The target was the BetR N-terminal domain-containing transcription regulator from Nocardioidaceae.

Target sequence: MLVGMNTFHAAAEAVAGEVRAEMARQRKTQAELATILGTTTATAGRRLDGSVPFDVVELCMVAGWLGTSPDRFTATLPTVAAS

Starting nanobody, numbered sequentially along the chain: EVQLAESGGGLVEPGGSLRLSCAASGRTFSIPLMGWGRQAPGKQRELVATISRNGYTFYVDSVKGRFTISRDNAKNTVYLQMNSLKPEDTAVYYCNARSLEDDDGSTSSWGQGTQVTVSS

In silico complex, binder last:
């Protein structure tokens, strides 16, 4: 599928927004996210601000940590990009 | 570039056990996320389990309680202990290594796969 780079960035930002919203509801921190992903707080922050996309493996880790499904974070994306 | 070598697949009867191993090479420090995916004939590859270098784990629901993922950070090696195997677990199992880079996003490598067949 040939999808423009702006479409990928918009999807990444939308996913990051949903993750941030769920973390806020549960009072989870960026430092905790870094720990579950095995990375630094700065690297986790780039996922959370959408400048670097979460991939599917990272989203599964995050979803498991937050007690939800990865689909929760992608529900607002166009089905073409998600499928 | 990370190179991945899986081993441990085979043919087992339902209820049996197998232990998969995957060694990663080409990096000098432990990999942030390692894990396993699987692909059954005619299906898309799906995630099975993943483990962070800090020991946090994720499992898909269909394998919880039966599969255990673990890792040896010094060897960059990930293991999957598969117990109580069922015919629906039949698939090629692929090792995955994922680095979370600061500038370019995550990089992901998959191995060549090892066949697991569960049949009576």
């Amino acid at each position: 599928m040939l999808v423009g780079m702006n479409t990928f960035h918009a999807a990444a930002e939308a996913v990051a927004g949903e993750v941030r919203a769920e973390m806020a509801r549960q009072r989870k921190t960026q430092a905790e996210l870094a720990t579950i992903l095995g990375t630094t707080t700065a690297t986790a922050g780039r996922r959370l601000d959408g400048s670097v996309p979460f991939d599917v493996v990272e989203l599964c880790m995050v979803a498991g940590w937050l007690g939800t499904s990865p689909d929760r974070f992608t529900a607002t994306l166009p089905t073409v990009a998600a499928s | 570039e990370v190179q991945l070598a899986e081993s441990g697949g085979g043919l087992v009867e339902p209820g049996g056990s197998l232990r998969l191993s995957c060694a990663a090479s080409g990096r000098t420090f432990s990999i942030p996320l390692m894990g396993w995916g699987r692909q059954a004939p005619g299906k898309q590859r799906e995630l099975v389990a993943t483990i962070s270098r800090n020991g946090y784990t994720f499992y898909v629901d269909s394998v919880k309680g039966r599969f255990t993922i673990s890792r040896d950070n010094a060897k960059n090696t990930v293991y999957l202990q598969m117990n109580s195997l069922k015919p629906e677990d039949t698939a090629v199992y692929y090792c995955n290594a994922r680095s979370l880079e600061d500038d370019d996003g995550s990089t992901s490598s998959w191995g060549q796969g090892t066949q697991v067949t569960v049949s009576s």

All structures and binding changes described here were predicted by a computational model, and none was observed in an experiment.

The first candidate carried S52T in CDR2, a swap predicted to be strongly detrimental to binding. The nanobody's Ser52 had sat at the edge of contact with the target's Thr35, Ile36, Leu37, Gly38 and Met61, and with threonine the model could not place the nanobody reliably. Threonine keeps the hydroxyl but adds a methyl group near the backbone, so the site may have had no room to spare.

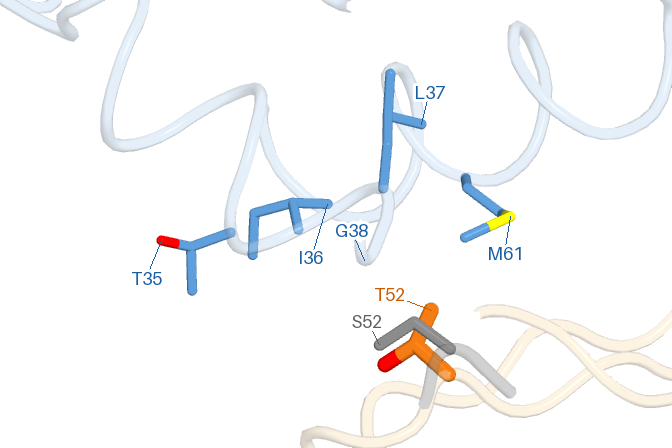
S52T beside target residues Thr35 to Gly38 and Met61, with the old side chain in gray, the new one in orange and the target's residues in blue. These views use one predicted model apiece and draw its polar contacts as dashes; the text goes by what most predictions agree on, which may be fewer bonds.

After S52Y, modelled binding fell far below that of the current lead, still the starting design. Again no trustworthy complex emerged. A large aromatic ring and a small branched side chain had now both failed in place of serine, consistent with a tight space against the target's Ile36 and its neighbours.

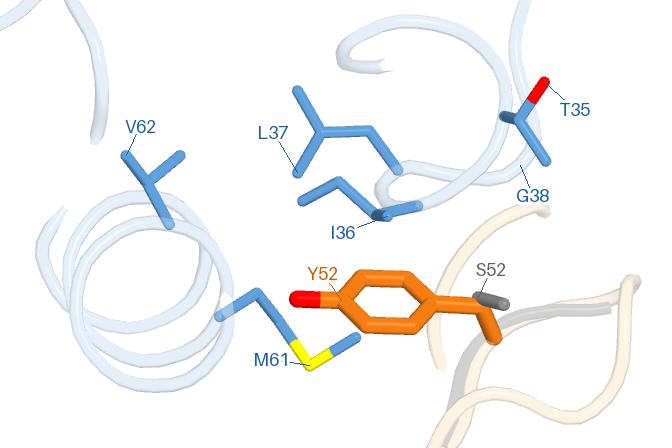
S52Y laid onto the earlier design's pose, with target residues Thr35 to Gly38, Met61 and Val62.

The next candidate combined N54V in CDR2 with N96F, R98N and L100N in CDR3, and it badly hurt predicted binding. On the nanobody, Asn54 had rested against the target's Thr35, and Asn96 had grazed its Val57. Arg98 had formed a salt bridge with the target's Asp55, while Leu100 had leaned on its Leu37, Thr39 and Glu58. Giving up both a charge pair and a hydrophobic contact could explain why the pose became uncertain, but no single swap could be blamed.

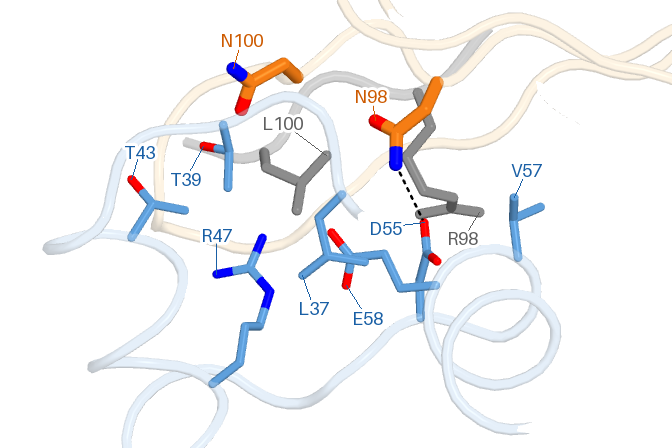
L100N and R98N among target residues including Leu37, Thr39, Asp55, Val57 and Glu58.

For binding the target, R53W, Y56N, G105Y and S106F together were computed to be very harmful. In CDR2, Arg53 had hydrogen-bonded to the backbone of the target's Gly38, and Tyr56 had lain against its Ile36. In CDR3, Ser106 had hydrogen-bonded to the target's Arg47 and Glu58, with Gly105 close by. The candidate had no dependable pose, perhaps because bulky rings had replaced polar or tiny residues.

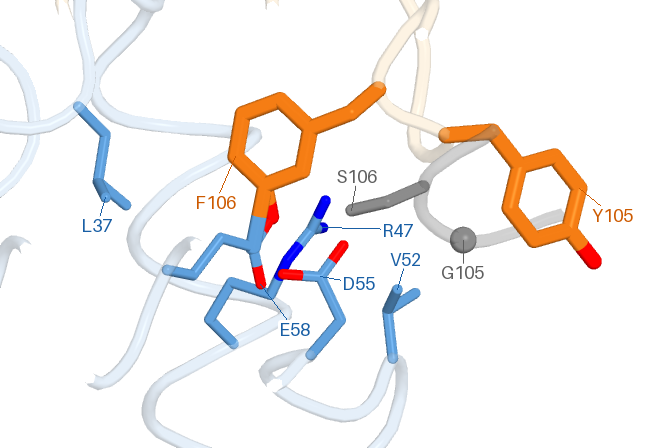
S106F and G105Y near target residues including Arg47, Val52, Asp55 and Glu58.

Per the model, Y56T in CDR2 moved binding neither up nor down to any clear degree. The nanobody's tyrosine had contacted the target's Ile36, whereas threonine met its Met61 and Trp65. Elsewhere, the nanobody's Arg53 lost its hold on the target's Gly38, while its Arg98 gained a salt bridge to the target's Glu58. Gains and losses apparently balanced, suggesting that this position did not need a ring. The swap was not kept.

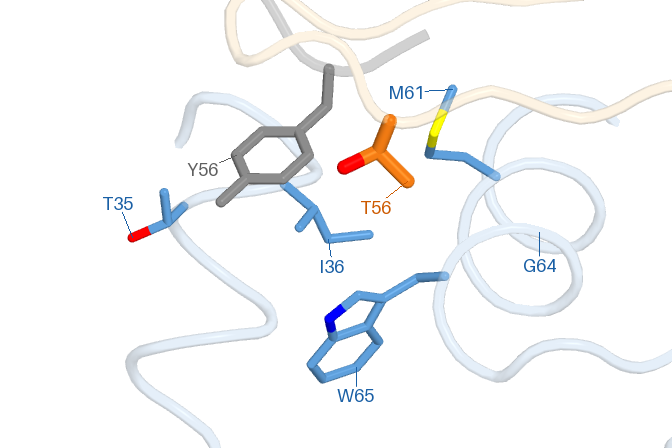
Y56T with target residues Thr35, Ile36, Met61, Gly64 and Trp65.

F58Y, also in CDR2, helped predicted binding, and this candidate became the current lead. The nanobody's Phe58 had covered the target's Cys60, Met61 and Gly64, and tyrosine stayed on Cys60 and Met61. Aromatic rings pair well with such sulfur-containing side chains, and the swap preserved that chemistry. The added hydroxyl made no evident hydrogen bond, so the contacts did not account for the gain.

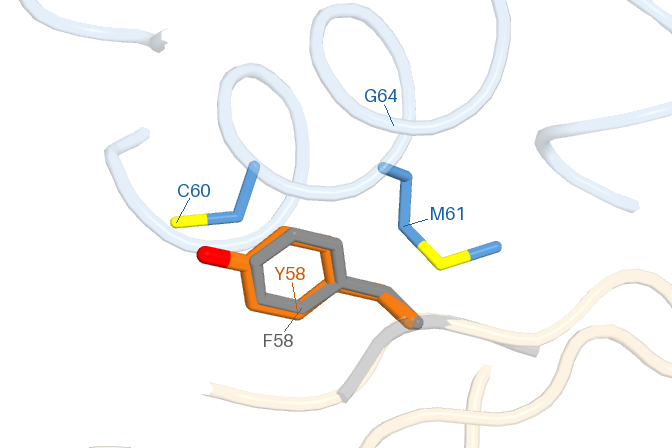
F58Y with target residues Cys60, Met61 and Gly64.

A candidate with S52D, R98P, D103I and S106D was expected to be far weaker at binding. In the current lead, Ser52 hydrogen-bonded to the backbone of the target's Ile36. The nanobody's Arg98 and Asp103 formed salt bridges with the target's Asp55 and Arg46 respectively, and its Ser106 hydrogen-bonded to the target's Glu58. The swaps removed those charge pairs and put an acid where it might repel that glutamate. Any of these changes could have left the model unable to settle on a complex.

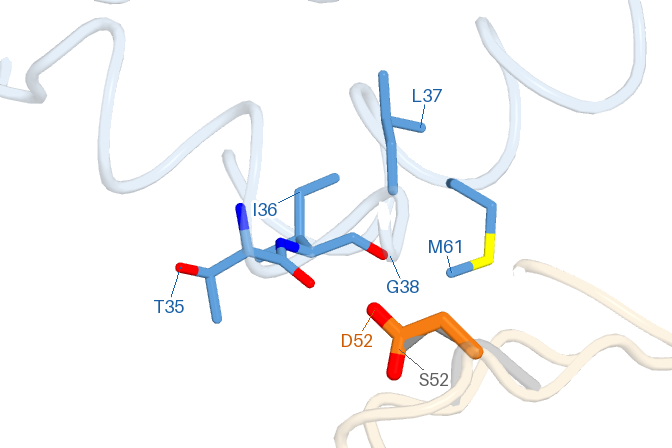
S52D laid onto the earlier design's pose, with target residues Thr35 to Gly38 and Met61.

With E101G in CDR3, modelled binding moved downward from the current lead. The nanobody's Glu101 had made no lasting contact, and glycine only brushed the target's Thr43. Other contacts shifted, however, and the losses included the salt bridge from the nanobody's Asp103 to the target's Arg46. Glycine allows more backbone freedom, so it may have loosened a loop that positioned neighbouring side chains.

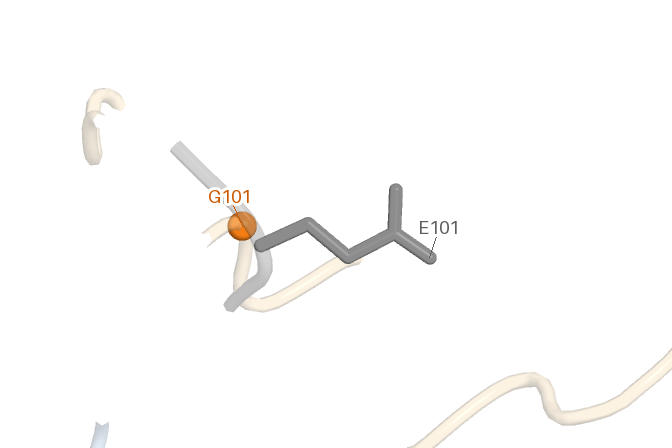
E101G, with no target residue near enough to be drawn.

The CDR3 swap L100T also hurt binding in the prediction. The nanobody's Leu100 had nestled against the target's Leu37, Thr39, Arg47 and Glu58. Threonine hydrogen-bonded to Thr39 and still touched Glu58, but no longer reached Leu37 or Arg47. The new bond apparently did not repay the lost nonpolar surface, a common problem because polar groups must shed water before they can pair.

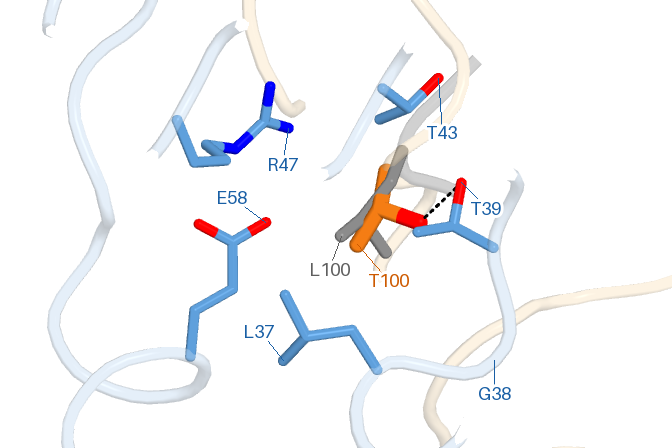
L100T among target residues including Leu37, Thr39, Arg47 and Glu58.

As far as predicted binding went, the combination of L33F, Y58H, D103T and G105N was severely detrimental. In CDR1, Leu33 had pressed against the target's Leu37. The other swaps replaced the nanobody's tyrosine over the target's Cys60 and Met61, its aspartate paired with the target's Arg46, and a glycine at the fringe of the interface. No reliable arrangement resulted, and the cause could not be assigned from this candidate.

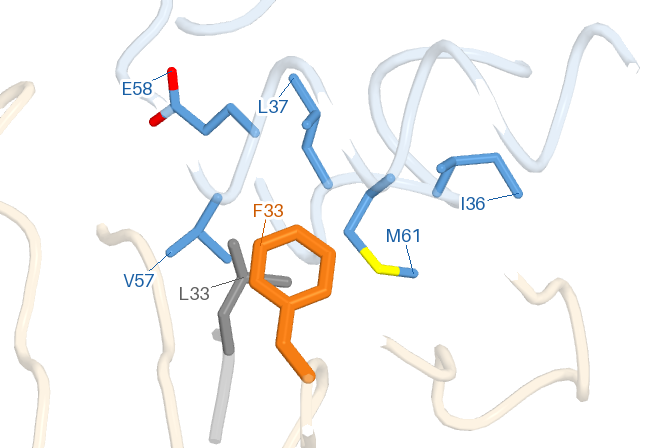
L33F with target residues Ile36, Leu37, Val57, Glu58 and Met61.

Tried alone, L33F sent computed binding sharply downward, again without a credible pose. This swap was therefore enough to explain the previous result, which said little about the accompanying changes. Phenylalanine is hydrophobic like leucine, but larger and more rigid. The space beside the target's Leu37 probably required the right shape as well as nonpolar character.

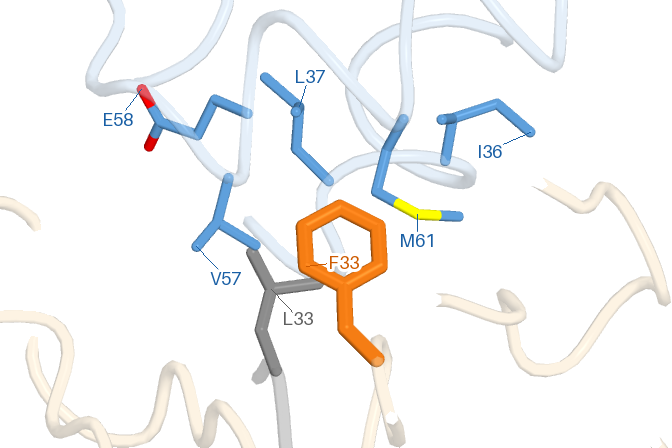
L33F as a single swap, near target residues Ile36, Leu37, Val57, Glu58 and Met61.

The model next evaluated T50L, R53K, R98L and D103N, which together greatly hurt predicted binding and left the nanobody's placement uncertain. Thr50 in CDR2 had fitted against the target's Val57 and Met61, where leucine may have been too big. Lysine kept the charge of the nanobody's Arg53 but not the geometry of its contact with the target's Gly38. The other swaps removed the charges facing the target's Asp55 and Arg46. Their separate effects remained unknown.

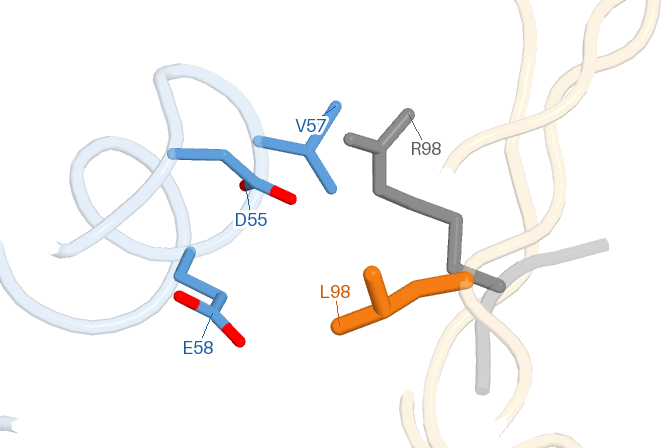
R98L with target residues Asp55, Val57 and Glu58.

S106T in CDR3 was predicted to be beneficial for binding, and it joined F58Y in the current lead. Serine had hydrogen-bonded to the target's Glu58, whereas threonine both hydrogen-bonded to and rested against its Asp55. The nanobody's Pro32 gained contact with the target's Gly38 and Thr39, and its Leu33 with the target's Glu58, although its Leu100 drew away from the target's Leu37 and Thr39. The extra methyl group may have encouraged a better overall seating while the hydroxyl still served this charged patch.

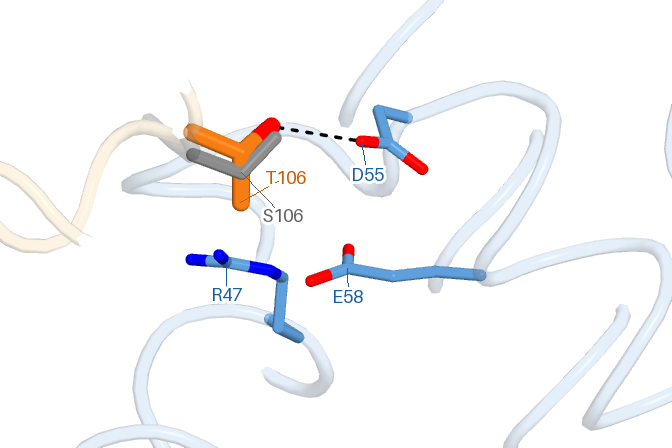
S106T with target residues Arg47, Asp55 and Glu58.

Relative to the current lead, F29S in CDR1 left modelled binding about level. Neither phenylalanine nor serine made a persistent contact with the target, which probably explained why so large a chemical change mattered so little. The current lead stayed as it was.

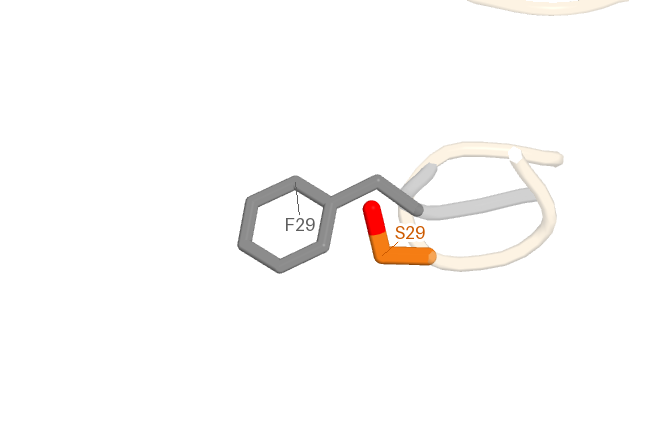
F29S, with no target residue within drawing range.

D103W in CDR3 did heavy damage to predicted binding. In the current lead, Asp103 no longer paired with the target's Arg46 and only skimmed its Val52, and tryptophan found no stable partner. The direct contacts did not explain so large a drop. Losing a negative charge near the target's arginines, or distorting the loop with a bulky ring, were possible reasons.

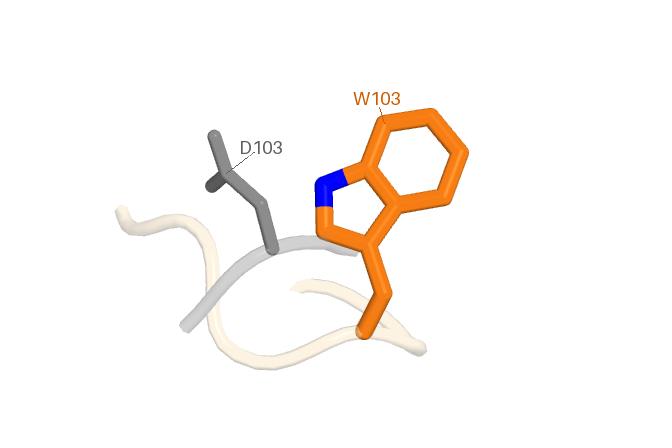
D103W, with no target residue close enough to be shown.

For binding, Y58D in CDR2 was computed to be highly unfavorable. The nanobody's Tyr58 had been lying across the target's Cys60, Met61 and Gly64, and with aspartate no convincing complex formed. A short, charged side chain would cover little of this largely nonpolar helix surface and would be costly to bury there.

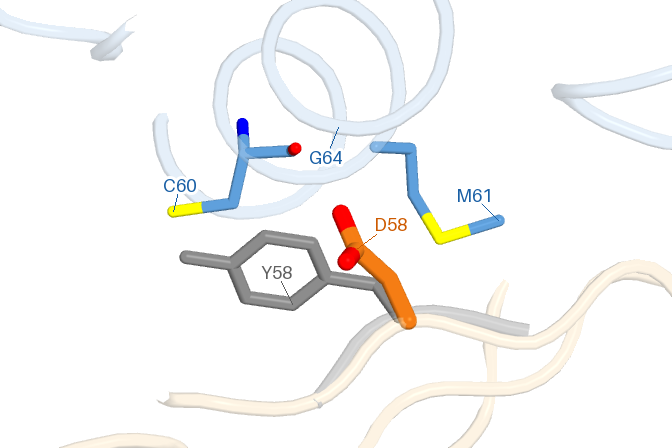
Y58D laid onto the earlier design's pose, with target residues Cys60, Met61 and Gly64.

After Y58T, predicted binding likewise dropped far below the current lead, and the pose was unresolved. Threonine is uncharged, so the charge of aspartate was unlikely to be the whole problem at this position. Since phenylalanine and tyrosine had both been accommodated, the simplest inference was that the target's Cys60 and Met61 needed a broad ring over them.

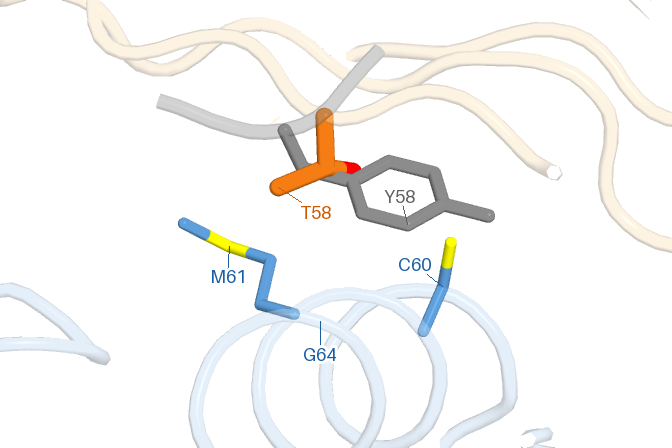
Y58T with target residues Cys60, Met61 and Gly64.

A candidate pairing F29S and S30N in CDR1 with D102E and G105S in CDR3 helped predicted binding and became the current lead. Nanobody positions 29, 30 and 102 made no consistent contact before or after. Gly105 had lightly touched the target's Arg47 and Val52, and serine grazed only Val52. Elsewhere, the nanobody's Ser52 regained its hydrogen bond to the backbone of the target's Ile36. Its Thr106 switched hydrogen-bond partners from the target's Asp55 to Arg47, and its Tyr56 lost a bond to the backbone of the target's Trp65. The benefit may have come indirectly through loop shape. F29S alone had been neutral, and no individual swap could be credited.

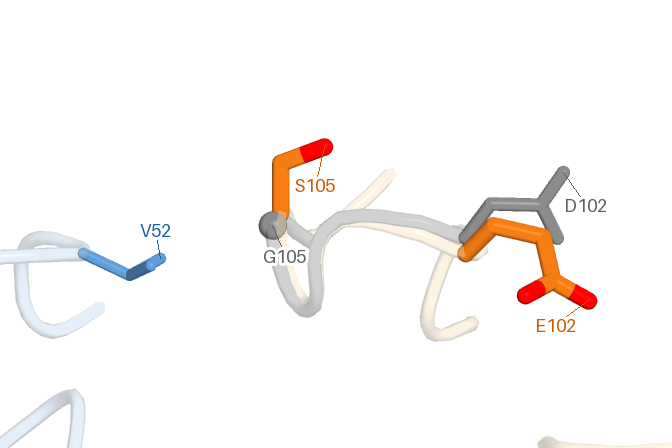
G105S and D102E with target residue Val52.

That candidate was the best overall, carrying F29S, S30N, F58Y, D102E, G105S and S106T. It had a confidently modelled interface and was predicted to bind far better than the starting nanobody.

Final sequence: EVQLAESGGGLVEPGGSLRLSCAASGRTSNIPLMGWGRQAPGKQRELVATISRNGYTYYVDSVKGRFTISRDNAKNTVYLQMNSLKPEDTAVYYCNARSLEEDDSTTSSWGQGTQVTVSS

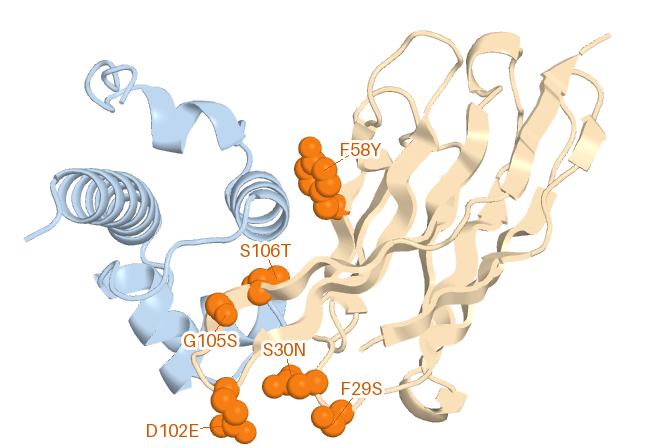
The whole final complex, with the target in pale blue, the nanobody in pale orange and the side chains that differ from the start as orange spheres.

The predictions favored a binder that covered the target's nonpolar patch of Leu37, Val57, Cys60 and Met61 with closely fitting side chains. On the nanobody, that meant leucine at 33 and an aromatic ring at 58, preferably tyrosine, supported by Thr50 and the framework's Leu47. Along the target's Thr35 to Gly38, the nanobody's Ser52, Arg53 and Asn54 supplied hydrogen bonds to the backbone, with the small serine looking especially hard to replace. Leucine was preferred to threonine at nanobody position 100, beside the target's Thr39.

On the charged part of the target, the favored design placed its Arg98 against the target's Asp55 and its Asp104 against the target's Arg46 and Thr43, though neither residue was tested by a single swap. Threonine at nanobody position 106 suited the spot between the target's Arg47 and Asp55. The predictions argued against extra bulk at nanobody positions 33 and 52, small polar residues at 58, glycine at 101 and tryptophan at 103. Positions 29 and 56 appeared more forgiving, but even CDR3 residues with little direct contact could not be assumed free to change.